The target is oxidized purine nucleoside triphosphate hydrolase from the bacterial candidate phyla.

Target sequence: MATQAVLCFIVQGDRVLLARKKRGFGEGWWNGAGGKIKEGETPLEAVLRETQEELGIIPRDPQKVGTLLFFFEDGTPDWEVDVFRAEEYEGEPGESEEMFPSWFVFSKIPYGQMWADDPHWVPLLLAGKRFEGRFTFRDNVTLLSHEIKELTD

Starting minibinder sequence: SHLNLEVEWKDNTVYIYVDGKEVAKVDMQKLKQGVENIEFYESAGFSEEDKEEVREALREKLKSMRDDYFS

Predicted complex (target, then binder):
Amino acid sequence: MATQAVLCFIVQGDRVLLARKKRGFGEGWWNGAGGKIKEGETPLEAVLRETQEELGIIPRDPQKVGTLLFFFEDGTPDWEVDVFRAEEYEGEPGESEEMFPSWFVFSKIPYGQMWADDPHWVPLLLAGKRFEGRFTFRDNVTLLSHEIKELTD
Amino acid sequence: SHLNLEVEWKDNTVYIYVDGKEVAKVDMQKLKQGVENIEFYESAGFSEEDKEEVREALREKLKSMRDDYFS
């Protein structure tokens, strides 16, 4: 059974809101707000909960724009991640115990401190495209292959 | 069994602790090349068997990295 998770990105103009892990495993790395979907929770409910807990905002009308499937040769369980995009939100982005928010212009996105798959699909998200991605990793740090499919309509 | 392994991931560096003592640190790029490329501090005093035990424990830890990140 695949682990189910969500990510949510706020995109406004030429900027995207990312969250930096402040402590614990992965400290210093950036991603969209998100996390594992809890039992009984829809992906949208998880997005709303995670963005509020991590950044103190509520995305307005977040839309699912992508699905990412992750497979691992080292025995790590499969992951399925639903990617959401919103262009507006309520509240003010704020630091939490776990996350620090910052806006990045697209050309300054810190891919070197993000998961190895991100450079293959984040540009599609920024462009407002819908997509599916399949990623095969040797382990959680080493990407072996990828297949990206831009969805039309 | 075995060693009390702890791993700390900060920015692009992974720090490896055995029984609370830092025994190695490795750049993420080097870790991508394989755990066999880890150089242990001389002060750790590890035999080759100890080193391999740490490498195996690290391989197991790598399996949970994504889960720990999103926990």

All structures and binding outcomes described here are computed predictions, and none has been measured in the laboratory.

## Round 1: Q29E+M65F

The double substitution Q29E+M65F scores above the starting design and becomes the template, the design on which further changes are made. In the binder's second helix, Met65 lies against target Phe25, Asn140 and Val141. Phe65 keeps these neighbours, reaches target Trp115 and adds a backbone hydrogen bond to Asn140. Binder position 29, in the first helix, has no steady contact as either glutamine or glutamate. A better fit among the target's aromatic rings is thus the likelier explanation, although neither substitution is tested alone.

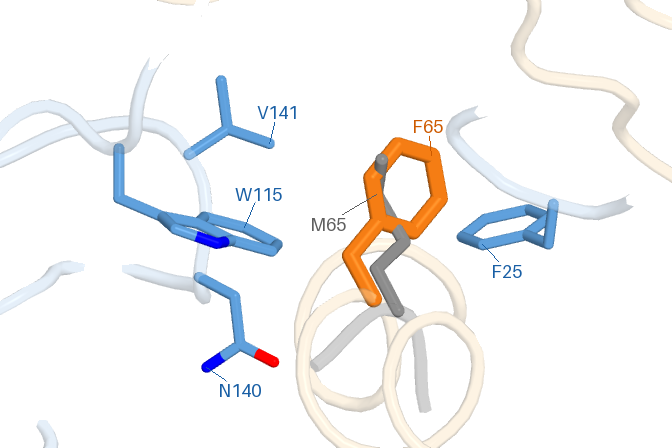
M65F among target Phe25, Trp115, Asn140 and Val141, with the old side chain in gray, the new one in orange and target residues in blue. In every panel, a dashed line is a polar contact in that particular model; the discussion ignores those that don't recur across predictions.

## Round 2: W9F+Y69F

With W9F+Y69F, predicted affinity is far lower than the template's. Trp9, on the binder's first strand, touches target Phe25, Gly26, Trp29 and Trp115 and shares a backbone hydrogen bond with Gly26. The smaller Phe9 touches target Glu27 but loses that bond and both tryptophans. Binder Phe69 retains the contacts of Tyr69 and adds target Trp29, so suspicion falls on position 9.

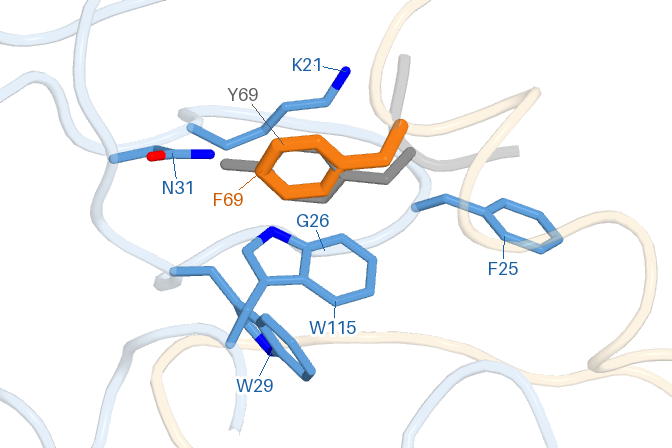
Y69F beside target Lys21, Phe25, Gly26, Trp29, Asn31 and Trp115.

## Round 3: K10Y

K10Y is predicted to be damaging. Binder Lys10 rests against target Glu27, which the tyrosine only grazes, and neighbouring Trp9 loses its bond to target Gly26 and its contact with Trp115. Replacing a flexible, positive side chain with a ring beside an acidic residue may unsettle the strand.

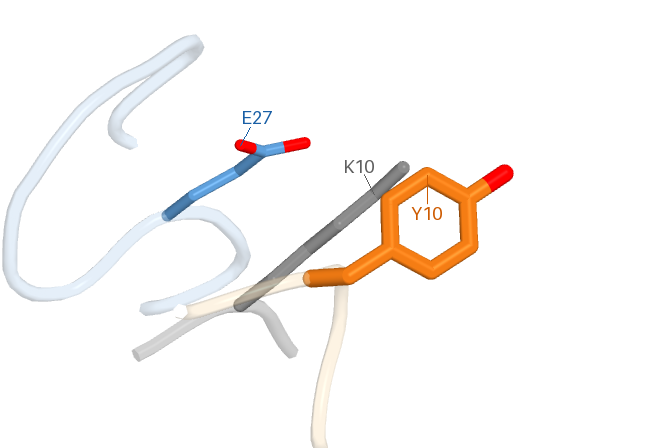
K10Y next to target Glu27.

## Round 4: K32T+Y69F

The pair K32T+Y69F scores about level with the template and is not carried forward. Binder Thr32, like the lysine, touches target Val141 and bonds through its backbone to Thr142. Binder Phe69 stays against target Lys21, Gly26 and Trp115, adding Phe25 and Trp29. The tyrosine hydroxyl appears dispensable, which strengthens the case against W9F in round 2.

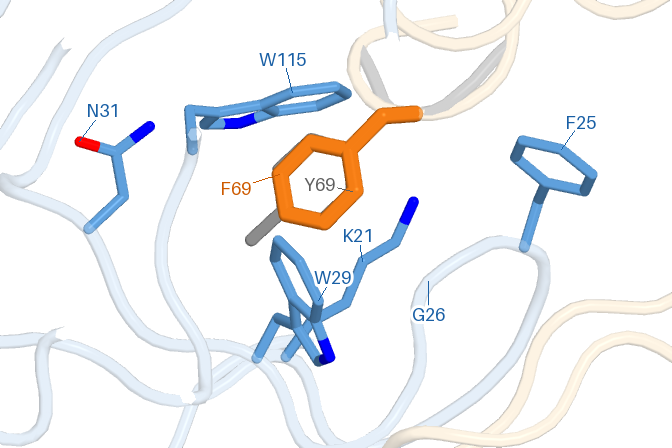
Y69F with target Lys21, Phe25, Gly26, Trp29, Asn31 and Trp115.

## Round 5: R66L

R66L lowers predicted affinity. Arg66, in the binder's second helix, lies against target Phe70, Trp79, Trp115 and Asn140 and forms a salt bridge with Asp117. Leucine preserves much of this packing but loses target Phe70 and the salt bridge. Arginine probably suits the site because it can both lie along aromatic rings and pair with a carboxylate.

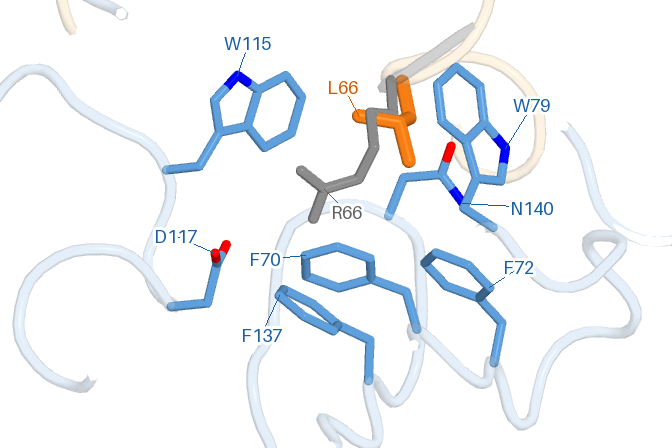
R66L among target Phe70, Phe72, Trp79, Trp115, Asp117, Phe137 and Asn140.

## Round 6: D68N

D68N is predicted to be tolerated, with no gain, and the template stands. Aspartate and asparagine at this position in the binder's second helix both touch target Phe25. Since the two have nearly the same shape, the negative charge seems to matter little.

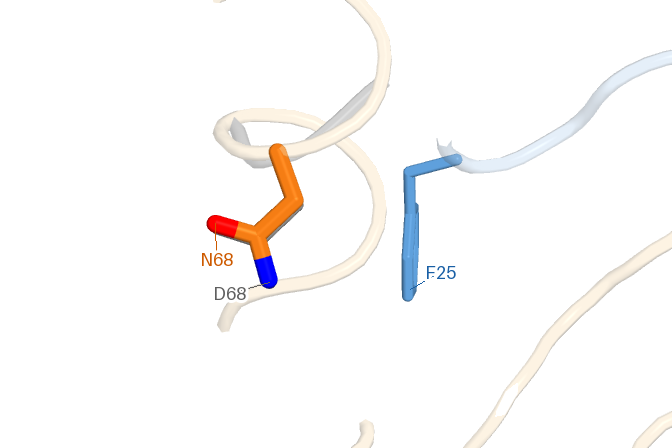
D68N beside target Phe25.

## Round 7: W9A

The W9A variant scores far below the template. Binder Ala9 touches only target Glu27, giving up Phe25, Gly26, Trp29 and Trp115. The backbone bond to Gly26 also disappears, although alanine is chemically able to make it. This suggests that the indole ring both buries surface and holds the strand in position.

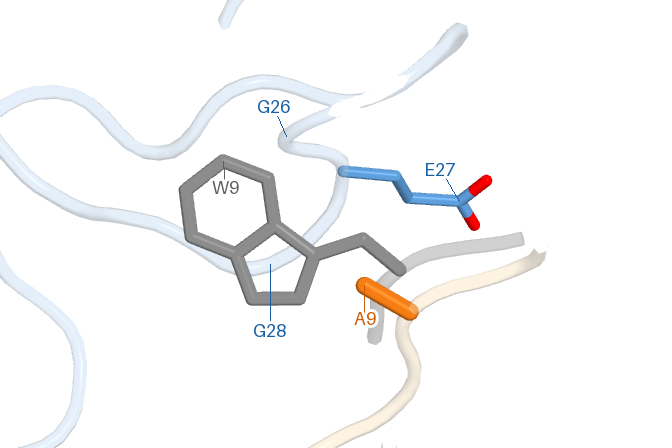
W9A with target Gly26, Glu27 and Gly28, the old binder overlaid on the new pose.

## Round 8: Y69D

Y69D is predicted to be severely damaging. Binder Tyr69 sits against target Lys21, Gly26 and Trp115, whereas the aspartate variant cannot be placed reliably on the target, so its contacts are unknown. Given that phenylalanine is accepted in round 4, the position probably needs a ring, for which a short, charged side chain is a poor replacement.

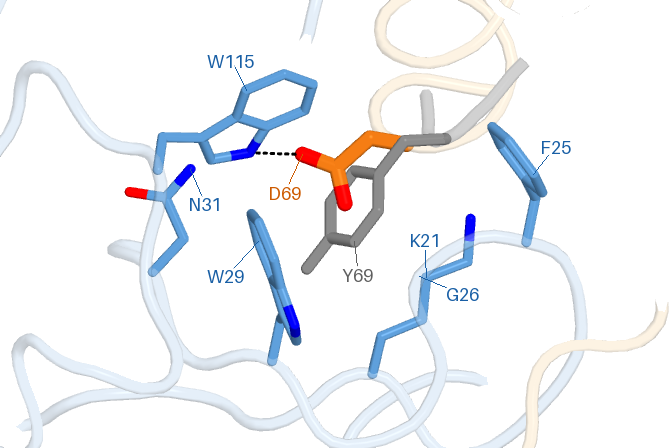
Y69D with target Lys21, Phe25, Gly26, Trp29, Asn31 and Trp115.

## Round 9: W9S+R66T

Combining W9S+R66T gives much lower predicted affinity, and no dependable bound arrangement emerges. Small polar residues replace both the binder's indole near target Trp29 and its charged partner for target Asp117. Each position has already proved sensitive alone, but their shares in this loss cannot be separated.

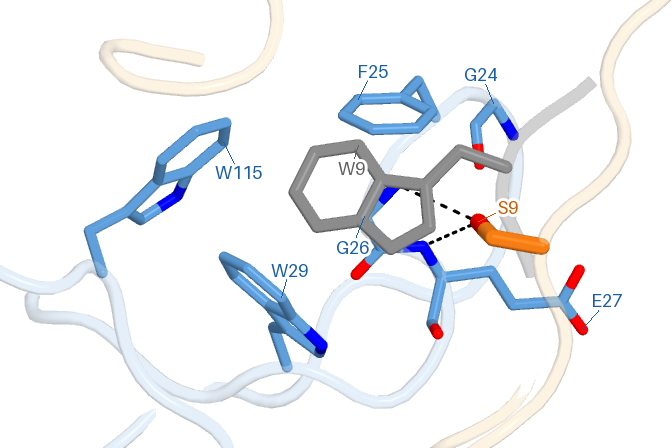
W9S with target Gly24, Phe25, Gly26, Glu27, Trp29 and Trp115.

## Round 10: V7R

V7R scores far below the template. Binder residue 7 still touches target Phe25, but further along the chain Trp9 loses target Trp115, and the backbone bonds from binder Trp9 and Asp11 to target Gly26 and Glu27 break. A long, charged side chain in place of compact valine appears to disturb the seating of the whole strand.

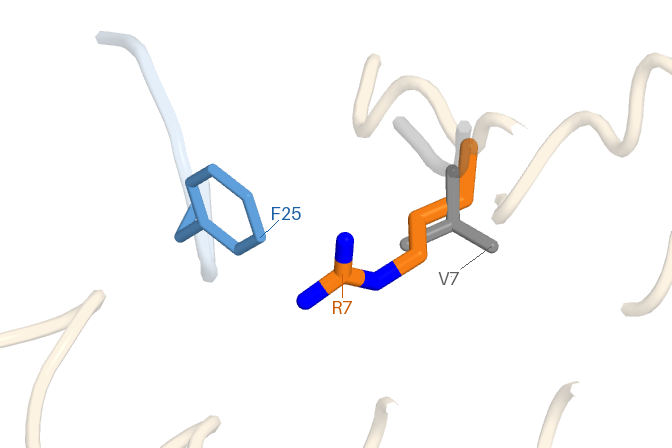
V7R beside target Phe25.

## Round 11: K10R

K10R is predicted to be advantageous and enters the template. Binder Arg10 only brushes target Glu27, against which the lysine rests, so direct contact does not explain the gain. Elsewhere, binder Asn12 now meets target Trp29 and Gln113, and binder Lys32 also reaches Trp29, although Asp11 of the binder loses its bond to that residue. Set beside K10Y, the result suggests a preference for a positive, flexible side chain.

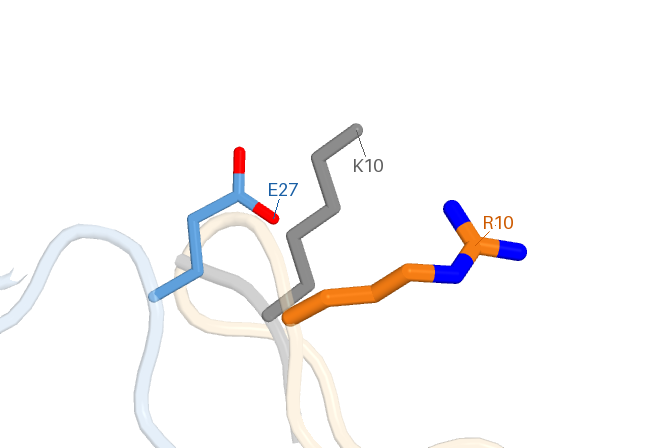
K10R next to target Glu27.

## Round 12: F65Y+F70S

With F65Y+F70S, predicted affinity falls far below that of the new template, and the binder's placement becomes uncertain. In the template, binder Phe65 touches target Phe25 and Val141, while binder Phe70 covers target Gly35 and Trp79. Adding a hydroxyl to the first nonpolar contact or removing the ring from the second could each be costly.

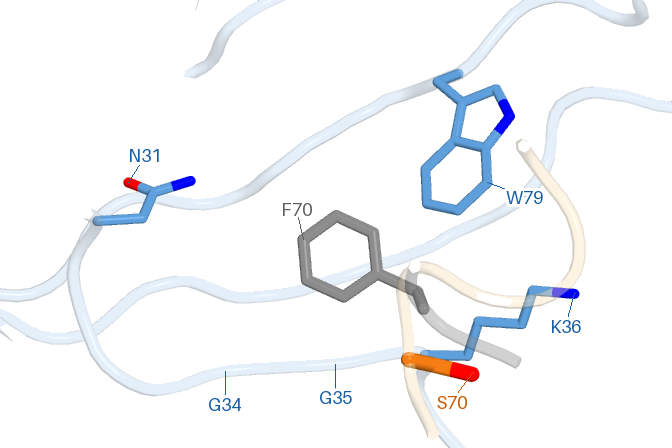
Binder F70S with target Asn31, Gly34, Gly35, Lys36 and Trp79.

## Round 13: D11N

D11N scores below the template. Asp11, in the loop after the binder's first strand, shares a backbone hydrogen bond with target Glu27, which Asn11 scarcely reaches. Because the lost bond involves no side chain, the effect is probably indirect, through the shape of the loop.

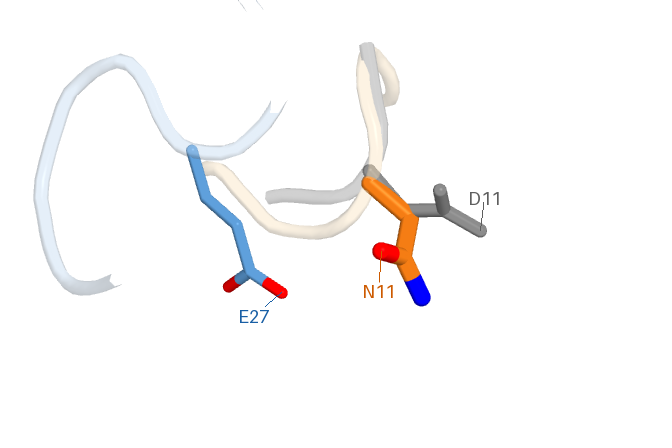
D11N beside target Glu27.

## Round 14: D11N+N12G

D11N+N12G is predicted to be tolerated, leaving the template unchanged. Binder Gly12 gives up the contacts of Asn12 with target Trp29 and Gln113, yet binder Asn11 now keeps the backbone bond to target Glu27. Glycine offsets the cost of D11N, plausibly because its conformational freedom lets the loop settle back into place.

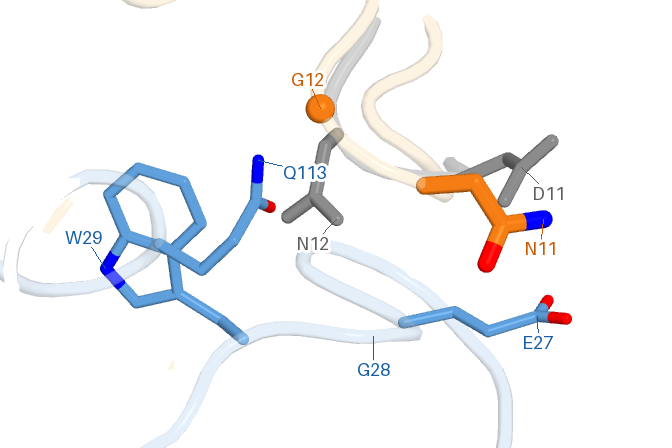
D11N+N12G with target Glu27, Gly28, Trp29 and Gln113.

## Round 15: E29T

After E29T, predicted affinity is lower. Either residue at binder position 29 only skims target Gly112, so local contacts offer little explanation. Threonine is less favorable in helices and might shift the binder, consistent with its Lys32 leaving target Ala116 and its Asn12 leaving target Trp29.

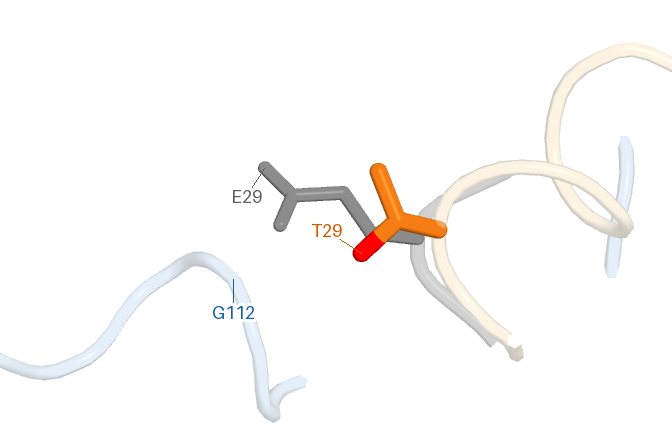
E29T near target Gly112.

## Round 16: N12V

N12V is predicted to be damaging. Binder Val12 trades target Trp29 and Gln113 for contact with Gly28 and a backbone bond to Glu27. Meanwhile, binder Trp9 and Asp11 lose their backbone pairing with the target, and Trp9 parts from target Trp115. Asparagine and glycine readily adopt turn conformations that branched valine resists, which may explain the rearrangement.

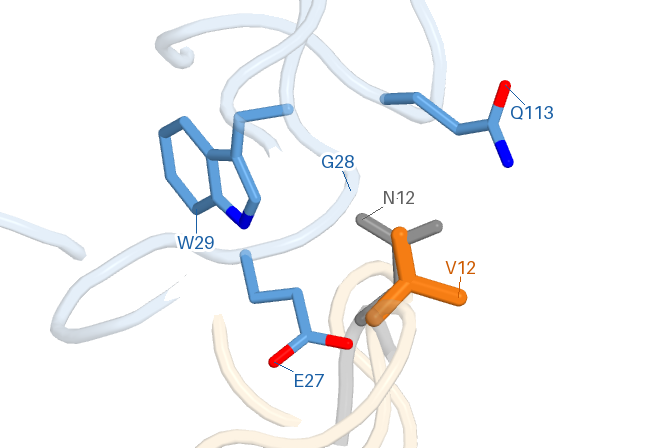
N12V with target Glu27, Gly28, Trp29 and Gln113.

## Round 17: W9F

On its own, W9F scores far below the template. As in round 2, binder Phe9 keeps target Phe25 and Gly26 as neighbours but loses Trp29, Trp115 and the backbone bond to Gly26. Aromatic character alone therefore seems insufficient, and the site appears to need the full reach of the indole.

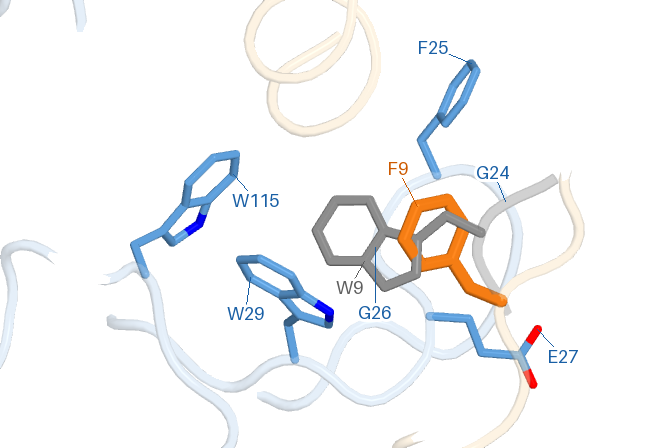
W9F among target Gly24, Phe25, Gly26, Glu27, Trp29 and Trp115.

## Round 18: D68T

D68T raises predicted affinity and is kept. Binder Thr68 touches target Phe25, as the aspartate does. Since D68N makes little difference, removing the charge is unlikely to be the whole reason, and threonine's methyl group may suit the ring better. New hydrogen bonds also appear elsewhere, from binder Asn12 to the target backbone at Gly28 and Trp29, and from binder Lys32 to that at Gly112.

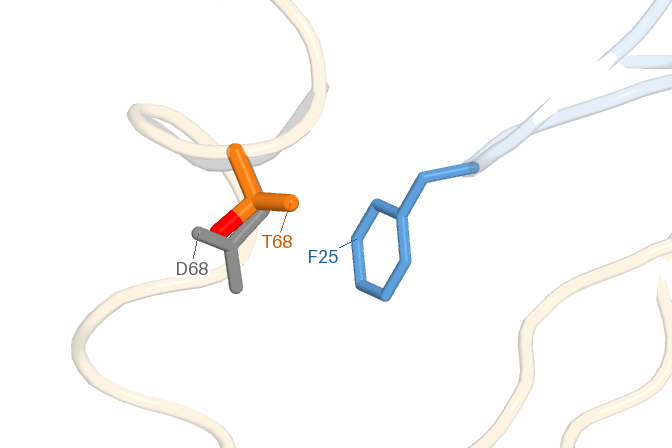
D68T beside target Phe25.

## The final design

The best design carries K10R+Q29E+M65F+D68T. It scores far above the starting sequence, and its interface is predicted with confidence.

Final sequence: SHLNLEVEWRDNTVYIYVDGKEVAKVDMEKLKQGVENIEFYESAGFSEEDKEEVREALREKLKSFRDTYFS

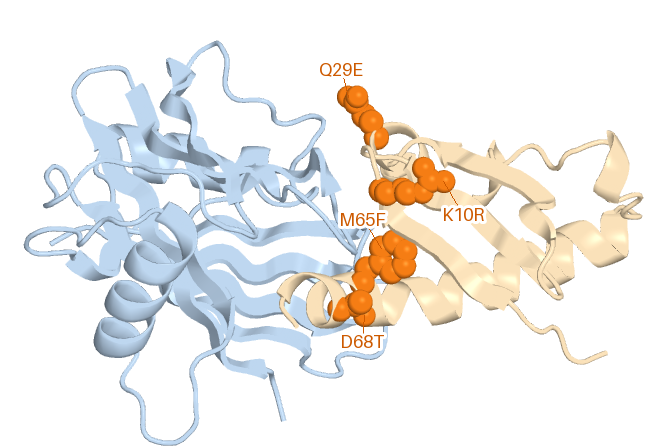
The final complex, with the target in pale blue, the binder in pale orange and side chains that differ from the start as orange spheres.

## What the target wants

The predictions favor large aromatic side chains around target Phe25, Gly26, Trp29 and Trp115: tryptophan at binder position 9, tyrosine or phenylalanine at 69, and probably phenylalanine at 65. They also favor arginine at 66, which joins aromatic packing to a salt bridge with target Asp117. Binder Phe70, against target Trp79, is best retained, although positions 65 and 70 are tested only in double substitutions.

Around these anchors, the preferred binder has arginine at 10, glutamate rather than threonine at 29, and threonine at 68. Its Asp11 and Asn12 form a loop that bonds to the target backbone from Glu27 to Trp29, and asparagine followed by glycine scores about as well.

The predictions argue against a smaller residue at binder position 9, aspartate at 69, arginine at 7 and loss of the arginine at 66. They also disfavor tyrosine at 10, valine at 12 and D11N alone, each of which disrupts the modelled backbone pairing with target Gly26 or Glu27.